The target, a YlxR family protein from Streptomyces, had this sequence: MSGRTRVQACPERTCIGCRQRSARDDLLRAVVIEGRCVPDPRGTLPGRGAYVHPVPACYELAVRRRAFPRAYRTQGPLDTGELARLIGRAEAQETHQT

The starting nanobody, numbered sequentially rather than by an antibody scheme, was: QVQLVESGGGLVQAGGSLRLSCAASGRTSGIKNIGWFRQAPGKEREFVAVVNLKLDITDYAHSVKGRFTISRDNAKNTVYLQMNSLKPEDTAVYYCAVSFGLRSGGPYDYWGQGTQVTVSS

Predicted structure:
């Protein structure tokens, strides 16, 4: 394979925080496993996925709007801490270019 | 636009080790994932390992977990694949690939030419 010969339109998904549509490949997928919101950066974990921009603003909007429980149609509390920590790391990495 | 150079392949006895390198050059800003794939004769290319540079996470195919380790140089777009406890089933051409999308499952935008790994019994 010598490189890309054709680019098909990337599927779009809606960020559950800001509600803007983006290419799926620019959003972080997460699924629920036993009450935990598990990041799925490969997009390979089974189950219903929710998509969010990996930035604190979109994560905080999703939390305030109760978007995670709604997206997964789950009852009871969800632990989103792993997702929050990952998004915080990604944001810090982008600011290191100063 | 991006060039990928694999190195470190060769012939090794079963149980041995090899370390592959992948150096990315050219317009490398914006690379989100660097992955390793392999293709054995008569088989489809399969995923081996990936590092997501933005999220700083790694993942592996089930068949290589515990034996292979992907790592990167902190200062550059270079990754390594340490392959330990090699088996004849690991014989393949190993390819490096990069992706500009956040999703590490693909698609991958640029591919190297590959390096042969042969594991003799």
């Amino acid at each position: 394979m010598s490189g890309r010969t054709r680019v098909q339109a990337c599927p779009e998904r809606t960020c559950i925080g800001c509600r803007q549509r983006s290419a799926r490949d620019d959003l972080l997928r997460a699924v629920v496993i036993e009450g935990r919101c598990v990041p799925d950066p490969r997009g390979t974990l089974p189950g219903r996925g929710a998509y969010v921009h990996p930035v604190p603003a979109c994560y905080e909007l999703a939390v305030r709007r109760r978007a995670f429980p709604r997206a997964y149609r789950t009852q009871g509390p969800l632990d989103t801490g792993e997702l929050a920590r990952l998004i915080g790391r990604a944001e810090a990495q982008e600011t290191h270019q100063t | 636009q991006v060039q990928l150079v694999e190195s470190g392949g060769g012939l090794v006895q079963a149980g041995g080790s090899l370390r592959l390198s992948c150096a990315a050059s050219g317009r490398t800003s914006g690379i989100k994932n660097i992955g390793w794939f392999r293709q054995a004769p008569g088989k489809e290319r399969e995923f081996v390992a990936v590092v997501n540079l933005k999220l700083d996470i790694t993942d592996y195919a089930h068949s290589v977990k515990g034996r292979f380790t992907i790592s990167r140089d902190n200062a550059k777009n270079t990754v390594y694949l340490q392959m330990n406890s090699l088996k004849p089933e690991d014989t393949a051409v190993y390819y490096c690939a990069v992706s500009f999308g956040l999703r590490s499952g693909g698609p991958y935008d640029y591919w190297g030419q590959g390096t042969q790994v042969t594991v003799s019994s």

The site combined a target stretch from A23 to L28, which includes the acidic D25 and D26, with loop residues P41, R42, G43 and P54 and a helix face running from L86 to E94. The binder's CDR3 lay along D25 and P41, its CDR2 met the helix, and its F47 and D59 flanked target R42. All structures and outcomes here are computed predictions, plausible but never checked by experiment. Each variant was built on, and compared with, the best design so far, called the template.

L102R was predicted to weaken binding. In the template, this CDR3 leucine nestled against target D26, L27, L28 and P54, its backbone hydrogen-bonded to that of D25. The variant could not be placed reliably, perhaps because a charge suits that partly hydrophobic niche poorly.

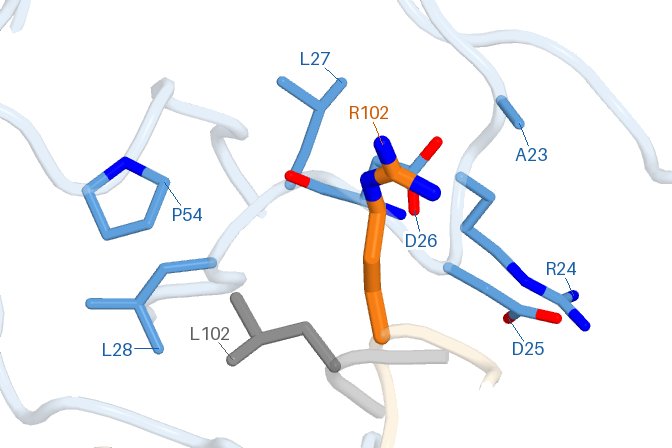
L102R laid onto the earlier pose near target D25, D26, L27, L28 and P54, with the old side chain gray, the new one orange and target residues blue. Dashes in these pictures mark polar contacts in a single prediction; the text follows the consensus of the predictions, so the two can differ.

With L53V, computed binding went down. This CDR2 leucine only grazed target Q93, yet with valine the model found no dependable arrangement. So faint a contact does not explain the result.

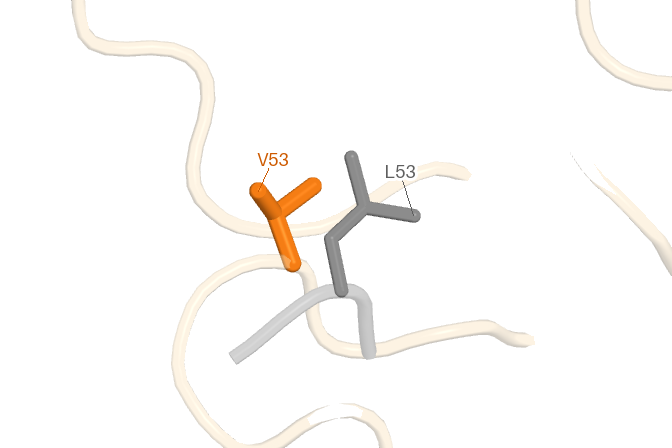
L53V, with no target residue close enough to be drawn.

The predicted effect of L53S/R103P was negative, and the binding geometry became uncertain. Besides shrinking position 53, the pair removed a CDR3 arginine that lay against target R24 and D25 and hydrogen-bonded to the backbones of D25, R42 and G43. Proline has neither arginine's reach nor a backbone NH, but either edit could have been responsible.

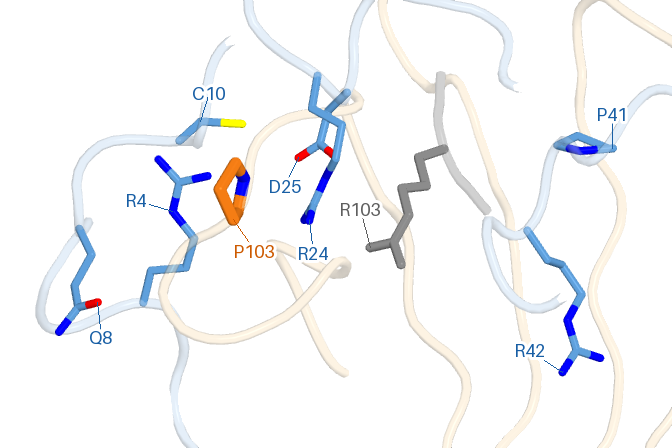
R103P laid onto the earlier pose near target R24, D25, P41 and R42.

S104R sent computed binding down. The CDR3 serine had rested on target R42 and shared a backbone hydrogen bond with P41. The variant had no trustworthy placement, plausibly because it put a long, positive side chain beside another arginine.

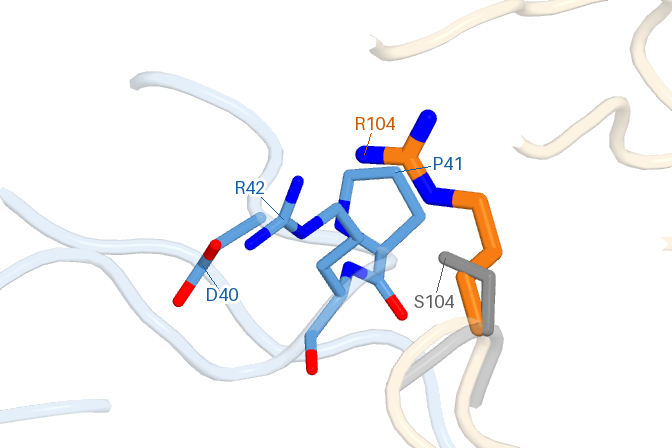
S104R laid onto the earlier pose beside target D40, P41 and R42.

Y108I was predicted to strengthen binding. The CDR3 tyrosine had merely brushed target R4, whereas the isoleucine's backbone hydrogen-bonded to the backbones of R4 and R6. Binder F37 gained contact with target G3, and binder D109 with R6. Binder R103 formed a salt bridge with D25 while losing its packing against R24 and its bond to G43. The smaller side chain may have let the target's N-terminal segment settle against the loop. This variant became the template.

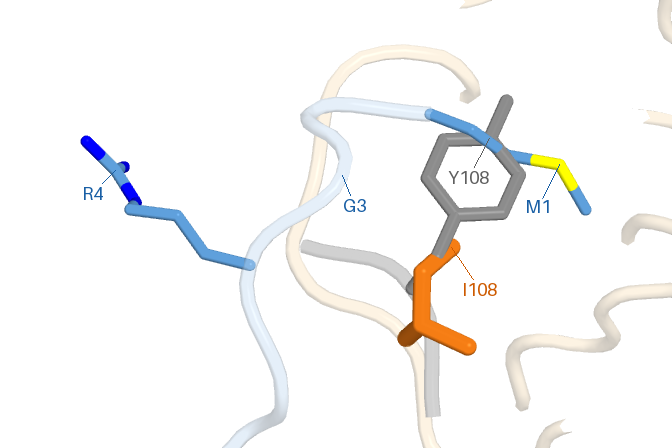
Y108I beside target M1, G3 and R4.

R103Y was predicted to weaken binding sharply, and the complex no longer modelled reliably. The binder's arginine had sat near the like-charged target R24, but it also touched D25, bonded to its backbone and paired with its carboxylate. Tyrosine cannot make that salt bridge, which probably mattered more than any relief from repulsion.

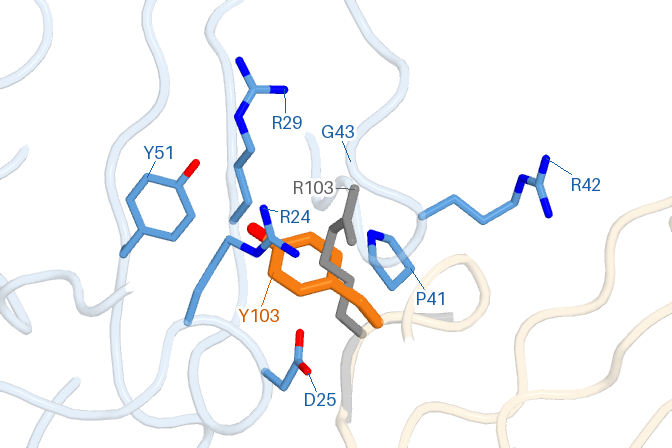
R103Y among target R24, D25, P41, R42 and G43.

For N33I/D59E, the predicted effect was strongly negative. N33, in CDR1, had no lasting contact with the target, while D59, in CDR2, leaned on target R42 and formed a salt bridge with it. No credible arrangement emerged. Glutamate keeps the charge but may overreach, or isoleucine may have disturbed the binder's loops; the pair could not distinguish these.

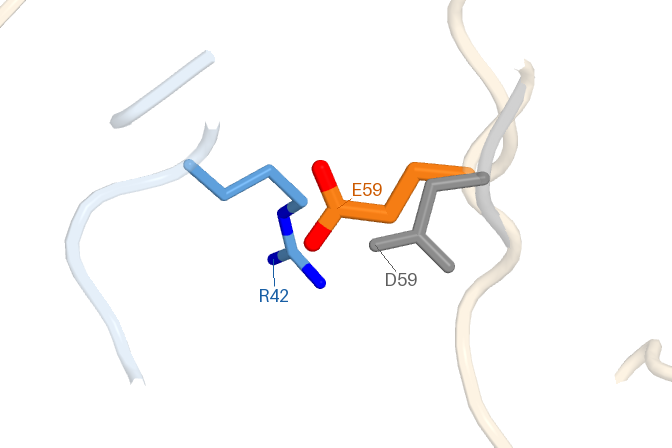
D59E laid onto the earlier pose next to target R42.

Computed binding went down steeply with L55Y. This CDR2 leucine had fitted against target P41 and L86, a hydrophobic patch where loop meets helix. The model could not place the variant with confidence, suggesting that a rigid ring with a polar tip was too much for the space.

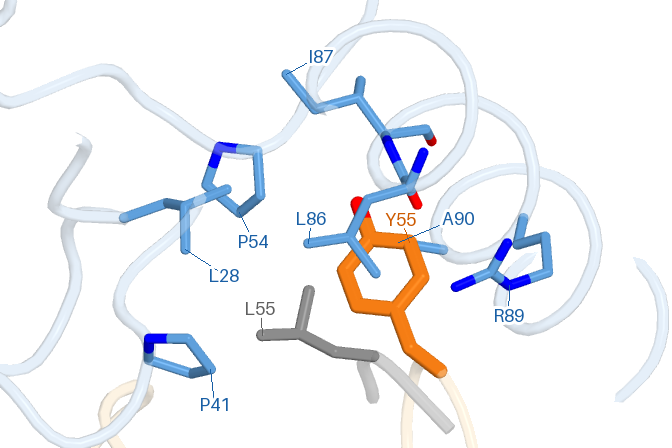
L55Y laid onto the earlier pose near target P41, L86, R89 and A90.

K54I/L102P had a large negative predicted effect and left the docking unresolved. Binder K54 had lain against target A90 and formed a salt bridge with E94, which isoleucine cannot do. Proline at binder position 102 would restrict the backbone that bonded to D25 and replace the side chain reaching L27, L28 and P54. Either loss might have sufficed.

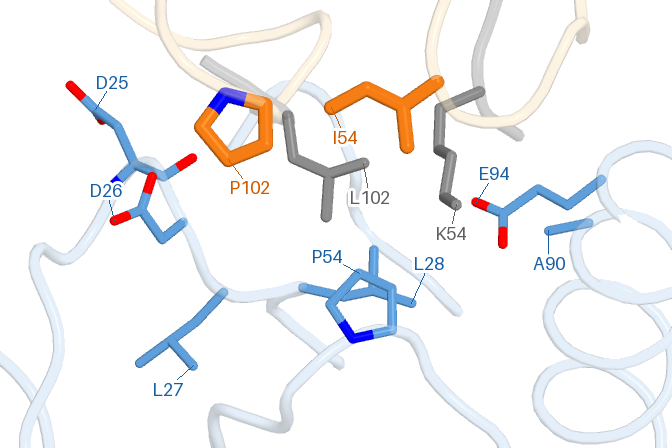
K54I/L102P with target D25, D26, L27, L28, P54, A90 and E94.

With V50I/G105S, computed binding went down. CDR2 position 50 made no persistent contact before or after. In CDR3, glycine had skimmed target M1, S2, P41 and R42, whereas serine leaned on R42 and hydrogen-bonded to its backbone. Binder R103 regained its contacts with R24 and G43 but lost its backbone bond to D25. That may have been a poor trade, though neither edit was tested alone.

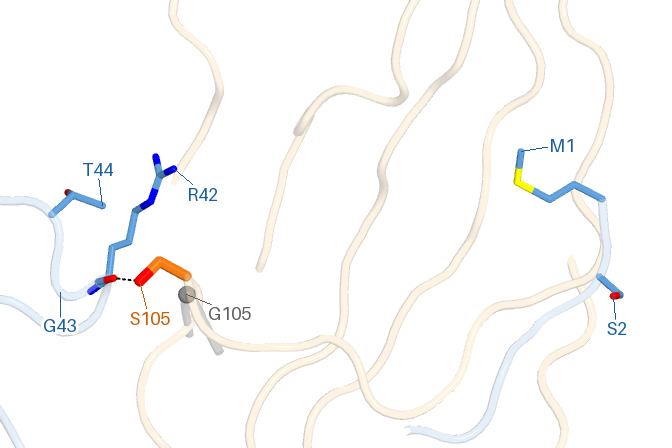
G105S near target M1, S2, R42, G43 and T44.

L102R, now on the template carrying I108, was predicted to weaken binding greatly. The leucine had still held its backbone bond to target D25 and its place against D26, L27, L28 and P54. Again arginine gave no reliable complex, so the nearby aspartates apparently did not make this a good home for a positive charge.

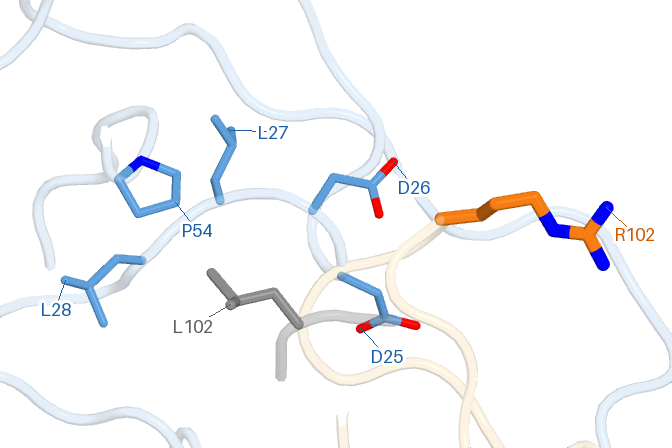
L102R laid onto the earlier pose beside target D25, D26, L27, L28 and P54.

The predicted effect of S104Y/G105S was heavily negative, with the binder's position left in doubt. Both edits enlarged small CDR3 residues beside target P41 and R42, where S104 had bonded to the P41 backbone. Since S105 had been placed in an earlier variant, crowding by tyrosine was the likelier cause, though this was not isolated.

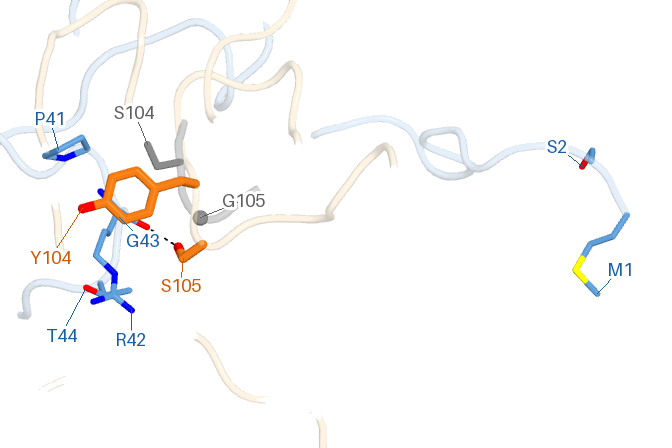
S104Y/G105S near target P41, R42, G43 and T44.

R103L/P107I drove computed binding far down. The binder gave up the arginine that paired with target D25 and a CDR3 proline that touched R6, and no convincing complex remained. Losing the charge would fit the other replacements of R103, but a loop loosened by losing proline could also have contributed.

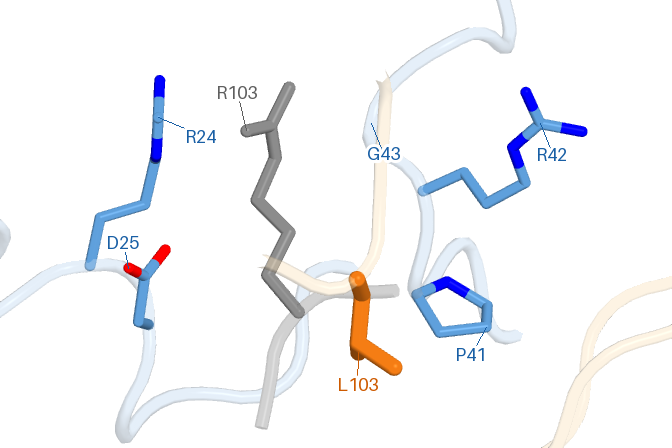
R103L among target R24, D25, P41, R42 and G43.

I57W/G101W was predicted to strengthen binding greatly. In CDR2, I57 had touched only target P41, while tryptophan spanned P41, R42 and L86. In CDR3, G101 had hardly reached R6, D25 and D26, while tryptophan lay against both aspartates. Binder R103 also bonded to the R42 backbone, although F37 lost target G3, and P107 and I108 lost R6. The broad rings probably covered open surface, outweighing those N-terminal contacts, but their separate shares were unknown. Both were carried into the new template.

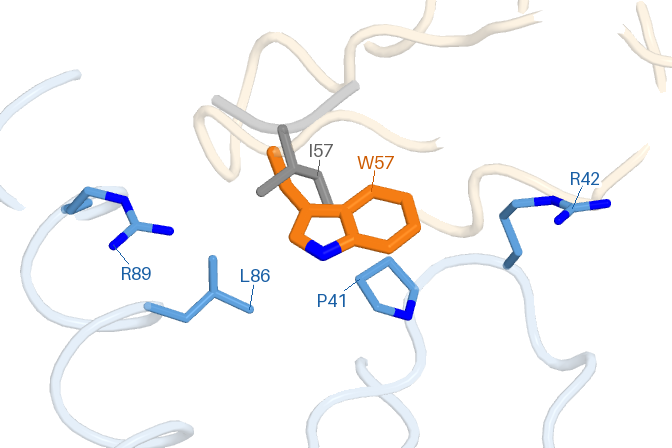
I57W beside target P41, R42, L86 and R89.

For D56Y, the predicted effect was negative. The CDR2 aspartate had lightly touched target R89 and Q93, and tyrosine made firmer contact with Q93. That added contact evidently did not pay, possibly because a negative charge near R89 was lost.

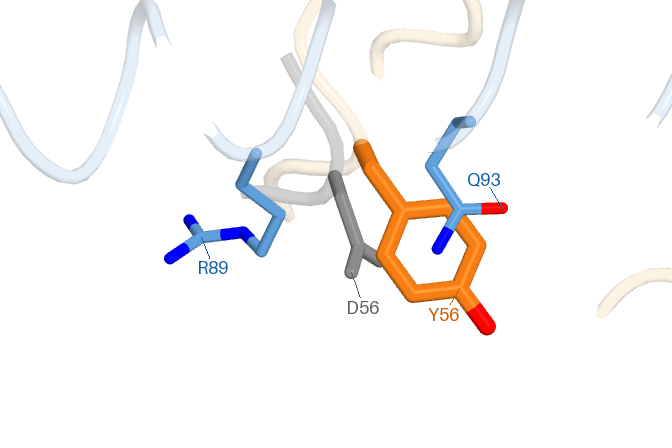
D56Y beside target R89 and Q93.

Computed binding went up with I108W. By then the isoleucine had no stable contact with the target, and neither did the tryptophan, although neighbouring binder P107 came to rest on target D25. The contacts explained little, and any benefit was probably indirect, through the shape of CDR3. The edit was kept.

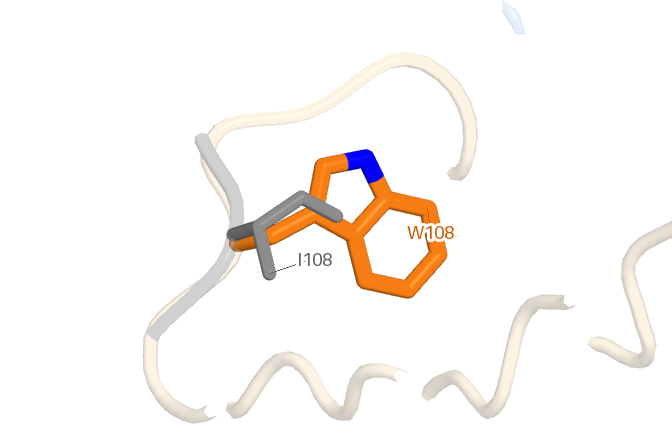
I108W, with no target residue close enough to be drawn.

That variant was the best overall. It differed from the start by I57W/G101W/Y108W, had a confidently modelled interface and was predicted to bind far more strongly: QVQLVESGGGLVQAGGSLRLSCAASGRTSGIKNIGWFRQAPGKEREFVAVVNLKLDWTDYAHSVKGRFTISRDNAKNTVYLQMNSLKPEDTAVYYCAVSFWLRSGGPWDYWGQGTQVTVSS

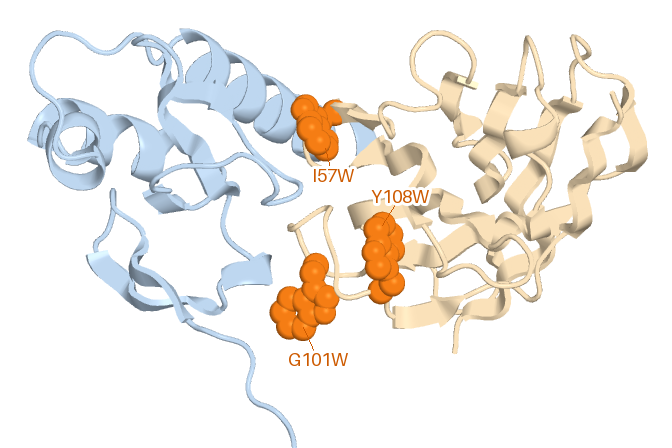
The whole final complex, with the target pale blue, the binder pale orange and side chains that differ from the start shown as orange spheres.

Taken together, the predictions favored a CDR3 that followed the target's backbone at D25 and P41. It needed a hydrophobic leucine at 102 against target L27, L28 and P54, an arginine at 103 to pair with D25, and a small residue at 104, with glycine retained at 105. In CDR2 they favored leucine at 55 against target P41 and L86, and kept complementary charges around it: K54 for target E94, D56 near R89 and D59 for R42, though K54 and D59 were changed only in pairs. Tryptophans at binder positions 57 and 101 were favored together, covering the P41, R42 and L86 surface and the two aspartates, and tryptophan at 108 helped without a steady contact of its own.

The predictions disfavored charge at binder position 102, loss of the arginine at 103, bulk at 55 or 104, tyrosine at 56, and shortening L53 despite its faint contact. Variants with proline at 102 or 103 also fared poorly, and contacts with the target's N-terminal segment appeared expendable.